The surface covered by the binder was formed mostly by loops of the target, a DUF4397 domain-containing protein from Mycobacteriales. It presented phenylalanine, proline and alanine side chains among polar residues and exposed backbone groups. The binder was a helical minibinder of 94 residues. All structures and binding outcomes described here were computed, and none rested on an experimental measurement.

Target sequence: MGLAAPAAAHTPVLLGSDDTVDALDTSPLAPIGTVSFAFYGRTSAVGDTRAVRIQLSGGEPFHAQLLIPDLAPENEVPVPQLPRLSILGPDGAVTTLDNTSRAPFFEPFTQTSYLTLADTASAAQAGTYTLVATGSAPARFVIATGDTEQFGAPLVNATAATPADVQTWYRTPPISGTG

Starting binder sequence: MEELKRKVENFSFEKLKSRAFYLAFLFYYFEPEDRKKFRPEIEEYLRLKEDPNATEEEYRELLRKQLKAVEDFGPEKLAKEGLDLDKRIEYLKE

The predicted pose of the binder on its target:
């Protein structure tokens, strides 16, 4: 059995420059953390962060992934210079994922291609998980969470993006500085 | 599109569910003005998804309606939603 079956679509959310570890109370929150979301972000400086939160009931499946665009030159960046994903669990435990995978993934909803760098799944502890991407600057990444495909699942401090929004993000390279 | 319509007649039950989901999900996240034009197709998908007795033929009929709706909406309006019709047709055929 491979990784969790690829969801045909994740609801997209674009992360803003204020969605950092220093502003967790205003970062995006998915109250139904089993629903599939993709959080699209970019960082502008080494050590810059983007943070999102999901809530889960005990025993529910927790699933988190970190991806980068499968576009040159991003798809050739050496491992030490790639973004990393850290997970802060409800109990305060911090896990920083190994980012050495480069598994291809095609997102059919937005028709954009990625390399999966990290993938972890477990039975959840009840509460809020905080997911933090720390990137090289400039960098683009996706934090994917959940596996349940559902329309219109709730979001706090965020609204769903459109396919056009994701396409604009995907076509805006990190070295151009804006996006 | 005509080739895709022909292929739909022979899609497996699982492929019908997959493609109906794909289009319903896509329609649901269109801008509000455009989404409302697809409301019947979205609502029918949601009903079938929750019906444990939904049949292969019900999903095939839904997919036929979804494809007609996409065709009627047209490539120019799809492009404004960020969608290349030809690429979507190619994905749906696979």
């Amino acid at each position: 059995m491979g990784l969790a079956a690829p969801a045909a679509a994740h609801t997209p959310v674009l992360l803003g420059s204020d969605d950092t570890v220093d502003a967790l109370d205003t970062s995006p929150l998915a109250p139904i953390g089993t629903v599939s979301f993709a959080f699209y972000g970019r960082t502008s400086a080494v050590g810059d962060t983007r943070a999102v939160r999901i809530q889960l009931s005990g025993g529910e499946p927790f699933h988190a992934q970190l991806l980068i665009p499968d576009l040159a030159p991003e798809n050739e960046v050496p491992v030490p210079q790639l973004p990393r994903l850290s997970i802060l669990g409800p109990d305060g435990a911090v896990t920083t994922l190994d980012n050495t995978s480069r598994a291809p993934f095609f997102e059919p909803f937005t028709q954009t291609s990625y390399l999966t760098l990290a993938d972890t799944a477990s039975a959840a502890q009840a509460g809020t998980y905080t997911l933090v991407a720390t990137g090289s600057a400039p960098a683009r990444f996706v934090i994917a969470t959940g596996d349940t495909e559902q329309f219109g699942a709730p979001l706090v401090n965020a609204t769903a993006a459109t396919p056009a929004d994701v396409q604009t993000w995907y076509r805006t390279p990190p070295i151009s500085g804006t996006g | 599109m005509e080739e895709l319509k022909r292929k739909v007649e022979n899609f497996s039950f699982e492929k019908l569910k997959s493609r109906a989901f794909y289009l319903a999900f896509l329609f649901y996240y269109f801008e509000p003005e455009d989404r409302k034009k697809f409301r019947p197709e979205i609502e029918e998908y949601l009903r079938l998804k929750e019906d444990p007795n939904a049949t292969e033929e019900e999903y095939r009929e839904l997919l036929r309606k979804q494809l007609k709706a996409v065709e009627d909406f047209g490539p120019e309006k799809l492009a404004k939603e960020g969608l290349d019709l030809d690429k979507r047709i190619e994905y749906l055929k696979e």

In the starting model, binder helix 2 lay across target Pro108, Phe109 and Phe151 and the segment from Ala9 to Thr11. Helix 3 also met target Phe151, helix 6 reached Pro108, Phe109 and Gln111, and a binder loop touched target Pro163. Each variant carried one substitution in the binder and was compared with the parent sequence, meaning the best design up to that point.

## Variant 1: Leu26→Pro

Leu26→Pro, in helix 2, gave a poorer predicted binder. The leucine had rested against target Phe109, whereas the proline variant could not be placed reliably on the target. Proline lacks the amide hydrogen needed for helical hydrogen bonding, so it may have distorted the helix as well as removing a nonpolar contact. Leu26 was kept.

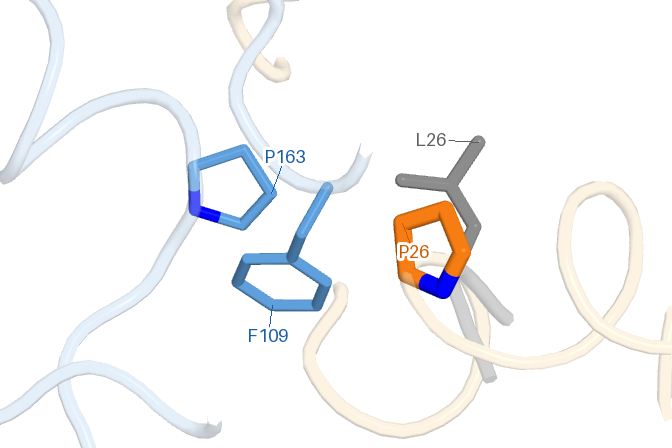
Binder Leu26→Pro beside target Phe109 and Pro163, with the old side chain in gray, the new one in orange and target residues in blue. Dashes in these pictures mark polar contacts in a single prediction; the description keeps to bonds found in a majority of the models.

## Variant 2: Phe25→Glu

Computed binding went down with Phe25→Glu. In the parent sequence, this helix 2 ring sat among target Ala9, His10, Phe109 and Phe151; with glutamate, no dependable arrangement of the complex emerged. A carboxylate is costly to remove from water and was probably a poor replacement for a ring between aromatic side chains. The substitution was discarded.

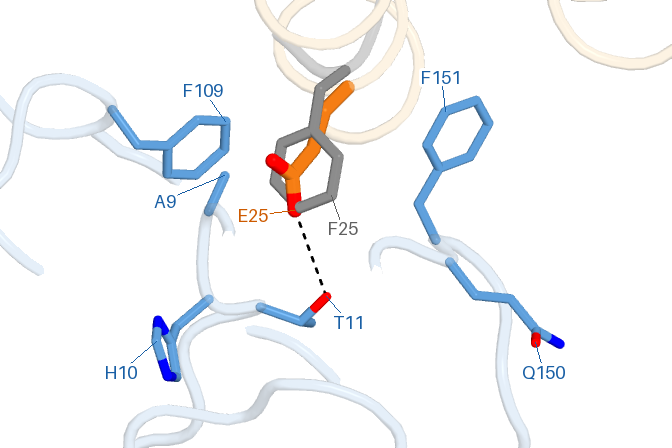
Binder Phe25→Glu with nearby target residues, including Ala9, His10, Phe109 and Phe151.

## Variant 3: Phe25→Tyr

Phe25→Tyr was predicted to be severely damaging. Although tyrosine preserved the ring that had contacted target Ala9, His10, Phe109 and Phe151, the binder's position became uncertain. The added hydroxyl may have lacked room or a hydrogen-bond partner. Together with the glutamate result, this suggested a site unreceptive to polar groups, and phenylalanine stayed.

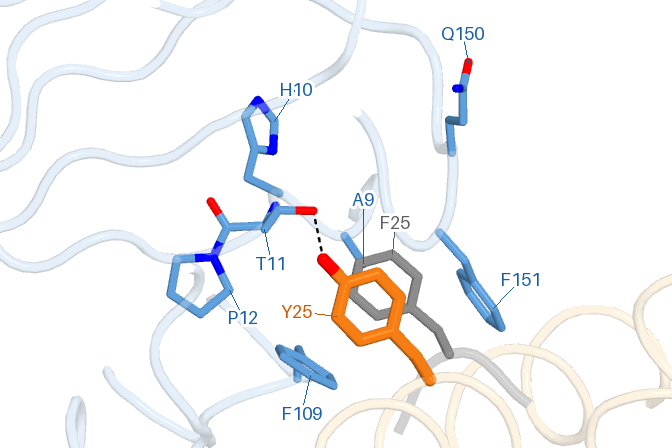
Binder Phe25→Tyr near target Ala9 to Pro12, Phe109, Gln150 and Phe151.

## Variant 4: Tyr22→Trp

The Tyr22→Trp variant was a much poorer predicted binder and was set aside. From helix 2, the tyrosine had lain against target Pro108 and hydrogen-bonded to its backbone. No trustworthy binding geometry was obtained with tryptophan. Its larger ring carries a hydrogen-bond donor in a different place and may have fitted this loop less well.

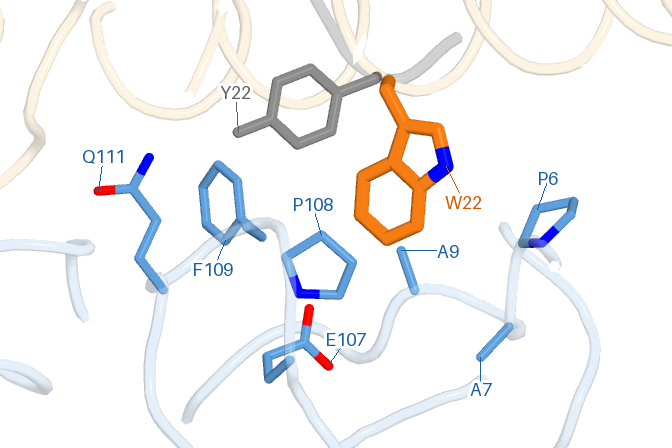
Binder Tyr22→Trp with surrounding target residues, including Ala9, Pro108, Phe109 and Gln111.

## Variant 5: Leu83→Ile

With Leu83→Ile, in a binder loop, computed binding went up. Both side chains contacted target Pro163, and the differences appeared elsewhere. Binder Glu31 settled against target Thr162, near the like-charged Asp165, while the Lys87 backbone and Arg88 of the binder lost their hydrogen bonds to target Gln111.

These mixed changes did not clearly explain the gain, although isoleucine branches closer to the backbone and may have altered the loop's preferred shape. The variant became the parent sequence.

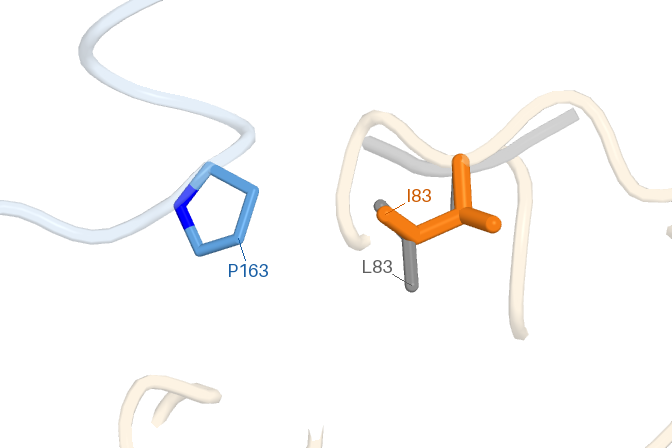
Binder Leu83→Ile next to target Pro163.

## Variant 6: Tyr22→Ile

Tyr22→Ile lowered computed binding sharply. In the new parent sequence, Tyr22 touched target Pro108 and Phe109 and still hydrogen-bonded to the Pro108 backbone. The isoleucine variant had no well-defined position on the target. Isoleucine offers neither a flat ring nor a hydroxyl, so nonpolar character alone appeared insufficient here. Tyr22 was retained.

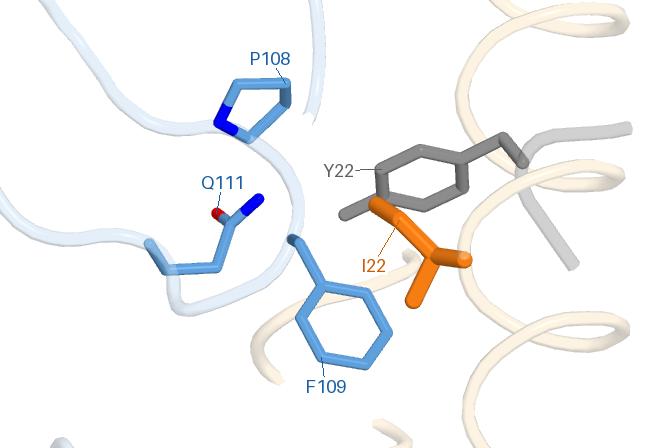
Binder Tyr22→Ile with target Pro108, Phe109 and Gln111.

## Variant 7: Glu81→Asn

In helix 5, Glu81→Asn was predicted to be highly damaging. Glu81 had formed a main-chain hydrogen bond with the backbone of target Ala164, and the substituted complex could not be modelled with confidence. Asparagine has the same backbone groups, so the effect was probably indirect, perhaps arising from its weaker preference for helices or the loss of charge. The parent sequence was unchanged.

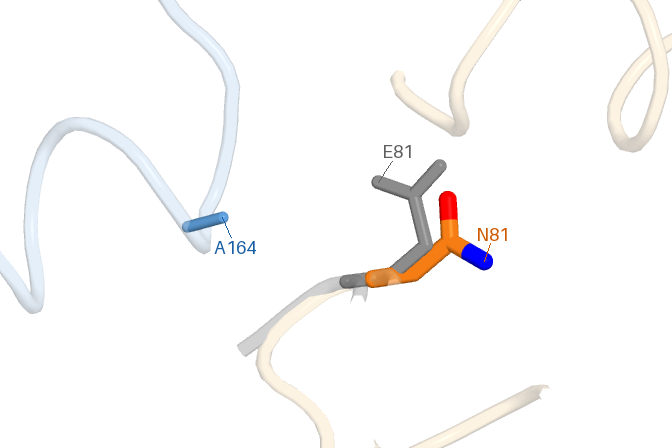
Binder Glu81→Asn beside target Ala164.

## Variant 8: Arg88→Leu

Arg88→Leu, in helix 6, produced a poorer predicted binder. Arginine had hydrogen-bonded to the backbone of target Phe109 and leaned on Gln111, which leucine only grazed. Target Gln111 instead gained contacts with binder Ile83 and Lys87 and a hydrogen bond from the binder backbone at Asp84. With leucine present, this rearrangement apparently did not offset the cost of the substitution, and it was not adopted.

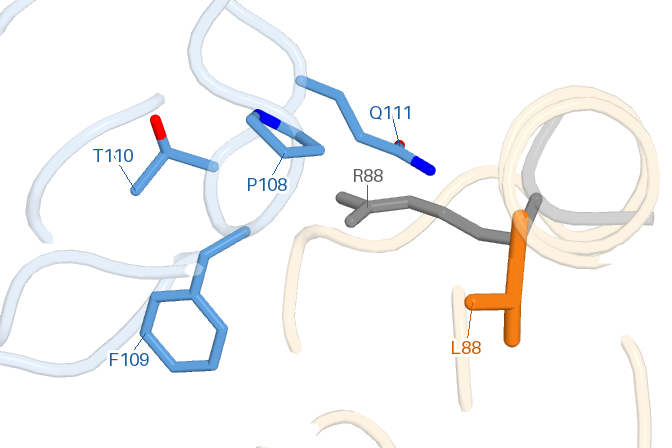
Binder Arg88→Leu alongside target Pro108, Phe109, Thr110 and Gln111.

## Variant 9: Arg88→Met

Arg88→Met was predicted to be strongly advantageous. Like leucine, methionine gave up the hydrogen bond to target Phe109 and made only marginal contact with Gln111. Binder Ile83 and the Asp84 backbone again engaged target Gln111, and this time binder Leu26 also reached target Pro163.

Removal of the positive charge could not alone account for the gain, because leucine had removed it too. The flexible, unbranched methionine may have let the binder settle more closely against the target than the branched leucine did. This variant, carrying Ile83 and Met88, became the parent sequence.

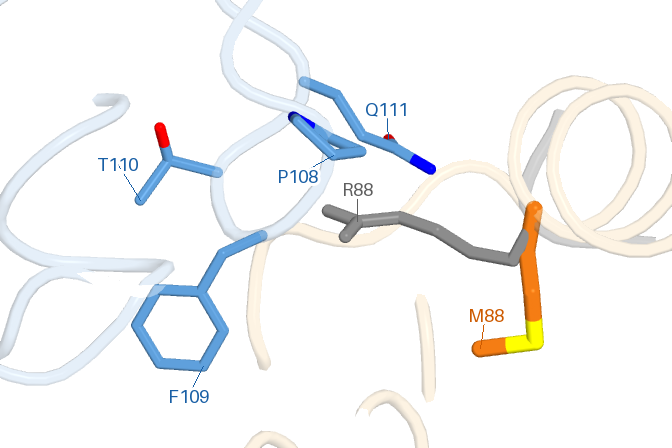
Binder Arg88→Met alongside the target segment from Pro108 to Gln111.

## Variant 10: Tyr22→Trp

Tyr22→Trp, now made in the presence of Ile83 and Met88, gave a far poorer predicted binder. Tryptophan lay against target Pro108 and Phe109 but lacked tyrosine's hydrogen bond to the Pro108 backbone. Binder Tyr29 also lost its hydrogen bond to target Gly152, and binder Leu26 and Glu31 separated from target Pro163 and Thr162, respectively.

The bulkier ring may have displaced helix 2. All the variants at position 22 were consistent with a need for both the shape and the hydroxyl of tyrosine, which was kept.

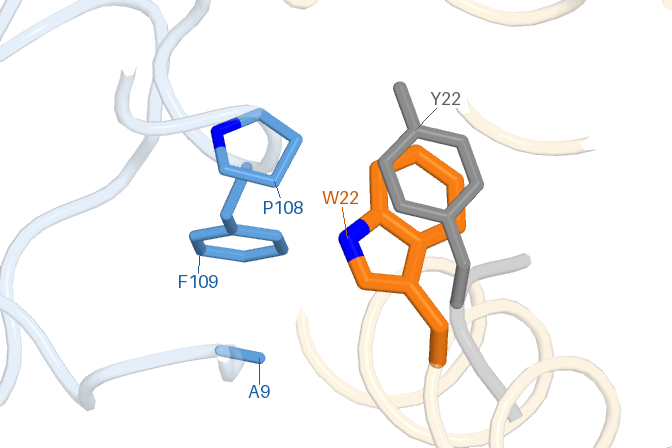
Binder Tyr22→Trp with target Ala9, Pro108 and Phe109.

## Variant 11: Glu14→Arg

Computed binding fell steeply with Glu14→Arg, near the start of helix 2. Neither residue made a persistent contact with the target. Elsewhere, binder Phe21 gained contacts with target Ala8 and Gln150, and the binder backbone at Gly82 hydrogen-bonded to target Gln167. However, binder Leu26 left target Pro163, and binder Glu31 moved away from target Thr162 and Asp165. The charge reversal seemed to act indirectly and was not carried forward.

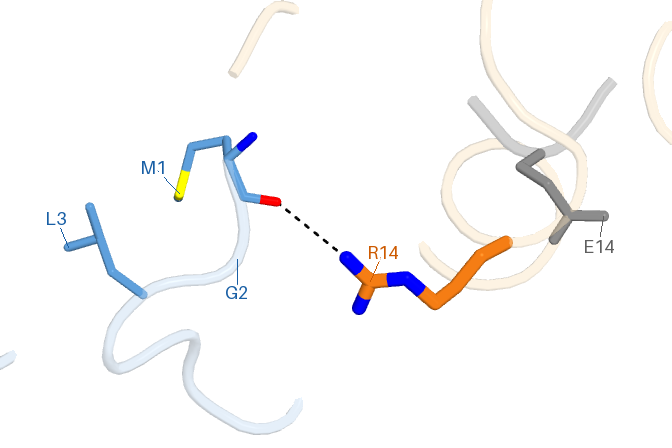
Binder Glu14→Arg with target Met1, Gly2 and Leu3.

## Variant 12: Tyr28→Arg

Tyr28→Arg, also in helix 2, was predicted to be very damaging. Tyrosine had covered target Phe151 and Gly152, whereas arginine reached only Phe151. Binder Tyr29 lost its hydrogen bond to the target Gly152 backbone, and binder Leu26 and Glu31 lost their packing against target Pro163 and Thr162. A new hydrogen bond from the binder backbone at Gly82 to target Gln167 evidently did not compensate. A broad ring probably suited the exposed backbone at glycine better than a flexible charged chain, and Tyr28 remained.

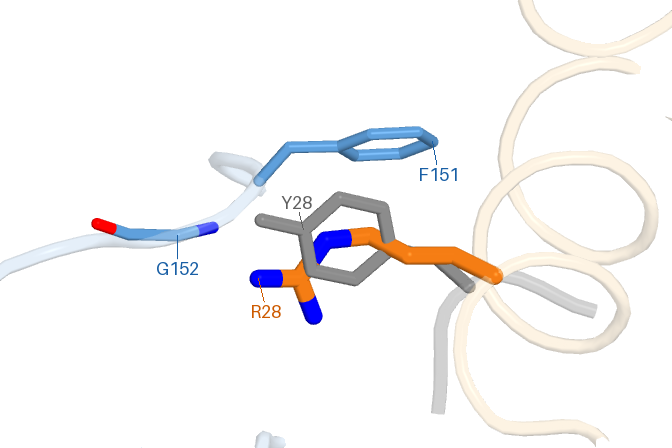
Binder Tyr28→Arg beside target Phe151 and Gly152.

## Variant 13: Glu14→Ser

The Glu14→Ser variant was a much poorer predicted binder. Serine, like glutamate, had no stable target partner. As with arginine, binder Leu26 lost target Pro163, and binder Glu31 withdrew from target Thr162 and Asp165. Direct contacts at position 14 explained neither result, but glutamate may have supported the helix or the binder's charge balance in a way that neither replacement could. It was left in place.

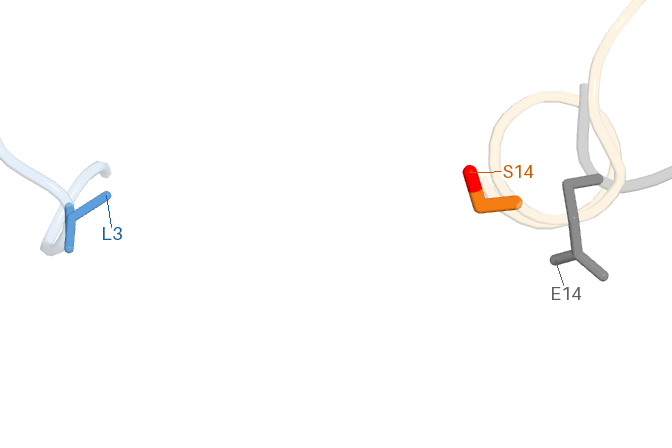
Binder Glu14→Ser with target Leu3.

## Variant 14: Leu46→Gln

Leu46→Gln, in helix 3, was predicted to be tolerated, with essentially no change in computed binding. Leucine had packed against target Phe151, and glutamine merely brushed it. This contact was probably secondary, since binder Phe21, Ala24, Phe25, Tyr28 and Tyr45 also surrounded that ring. With no gain, the parent sequence stood.

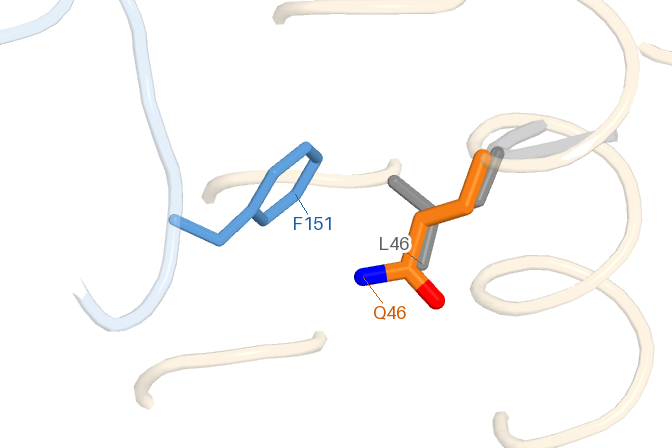
Binder Leu46→Gln next to target Phe151.

## Variant 15: Glu31→Leu

Glu31→Leu, in the loop after helix 2, sent computed binding far down. Glutamate had rested on target Thr162, close to the negatively charged Asp165. Leucine removed that potential repulsion but scarcely reached Thr162, and binder Leu26 lost contact with target Pro163. Packing along this edge may have mattered more than relief of the like-charge pairing. Glu31 was preserved.

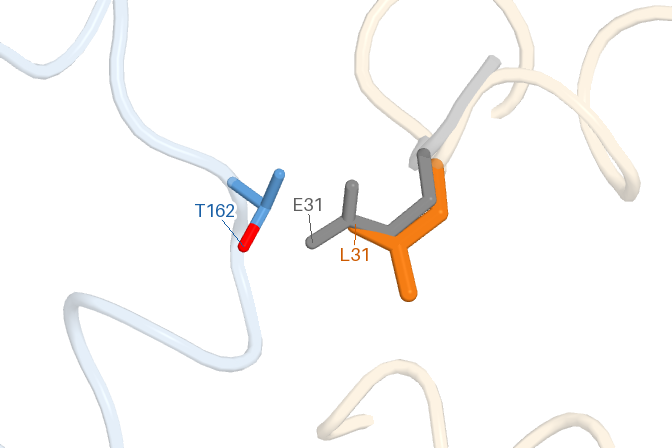
Binder Glu31→Leu beside target Thr162.

## Variant 16: Leu26→Val

Computed binding stayed about level with Leu26→Val. The shorter side chain kept the contact with target Phe109 but no longer extended to Pro163. The Pro163 contact therefore seemed dispensable, and its gain or loss in earlier variants may have reflected the seating of the binder without causing the outcomes. Valine was not adopted.

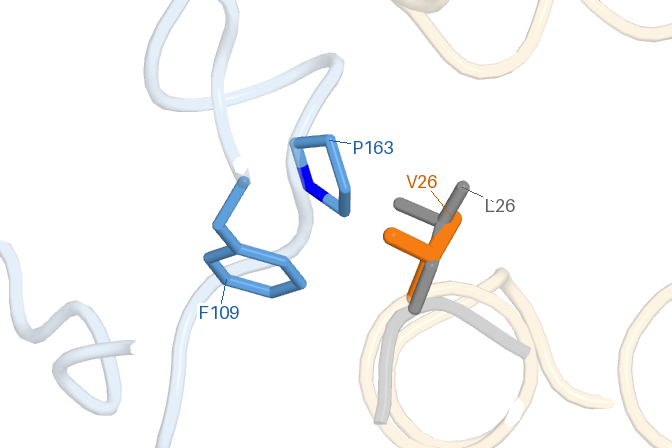
Binder Leu26→Val with target Phe109 and Pro163.

## Final design and target preferences

The best design was variant 9, which combined Leu83→Ile and Arg88→Met. It was a far better predicted binder than the starting design, and its interface was modelled with confidence.

Final binder sequence: MEELKRKVENFSFEKLKSRAFYLAFLFYYFEPEDRKKFRPEIEEYLRLKEDPNATEEEYRELLRKQLKAVEDFGPEKLAKEGIDLDKMIEYLKE

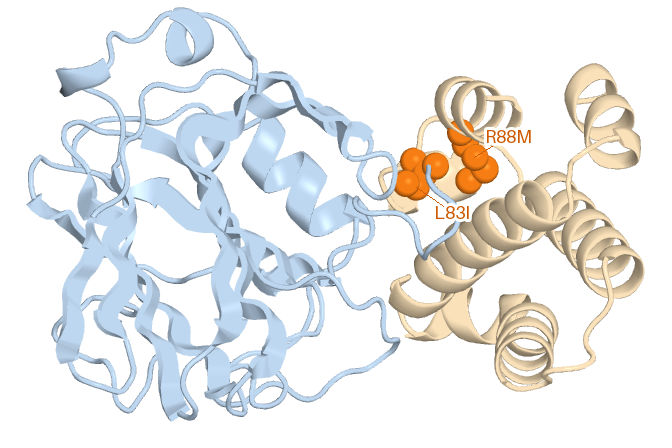
The whole final complex, with the target in pale blue, the binder in pale orange and the substituted side chains, Ile83 and Met88, as orange spheres.

The predictions favored an aromatic face on binder helix 2. This meant phenylalanine at position 25 between target Phe109 and Phe151, tyrosine at 22 to hydrogen-bond to the target Pro108 backbone, and tyrosine at 28 over target Phe151 and Gly152. Binder Tyr29 hydrogen-bonded to target Thr11 and Gly152, and binder Phe21, Ala24, Tyr45 and Tyr91 added packing, but these positions were not varied. Position 26 accepted either leucine or valine, and position 46 either leucine or glutamine.

Near target Gln111, the predictions favored isoleucine over leucine at binder position 83, and methionine over arginine or leucine at 88. They also favored keeping glutamate at positions 14, 31 and 81, although none formed a salt bridge with the target. They argued against proline at 26, polar groups at 25, tryptophan or isoleucine at 22, and arginine at 28.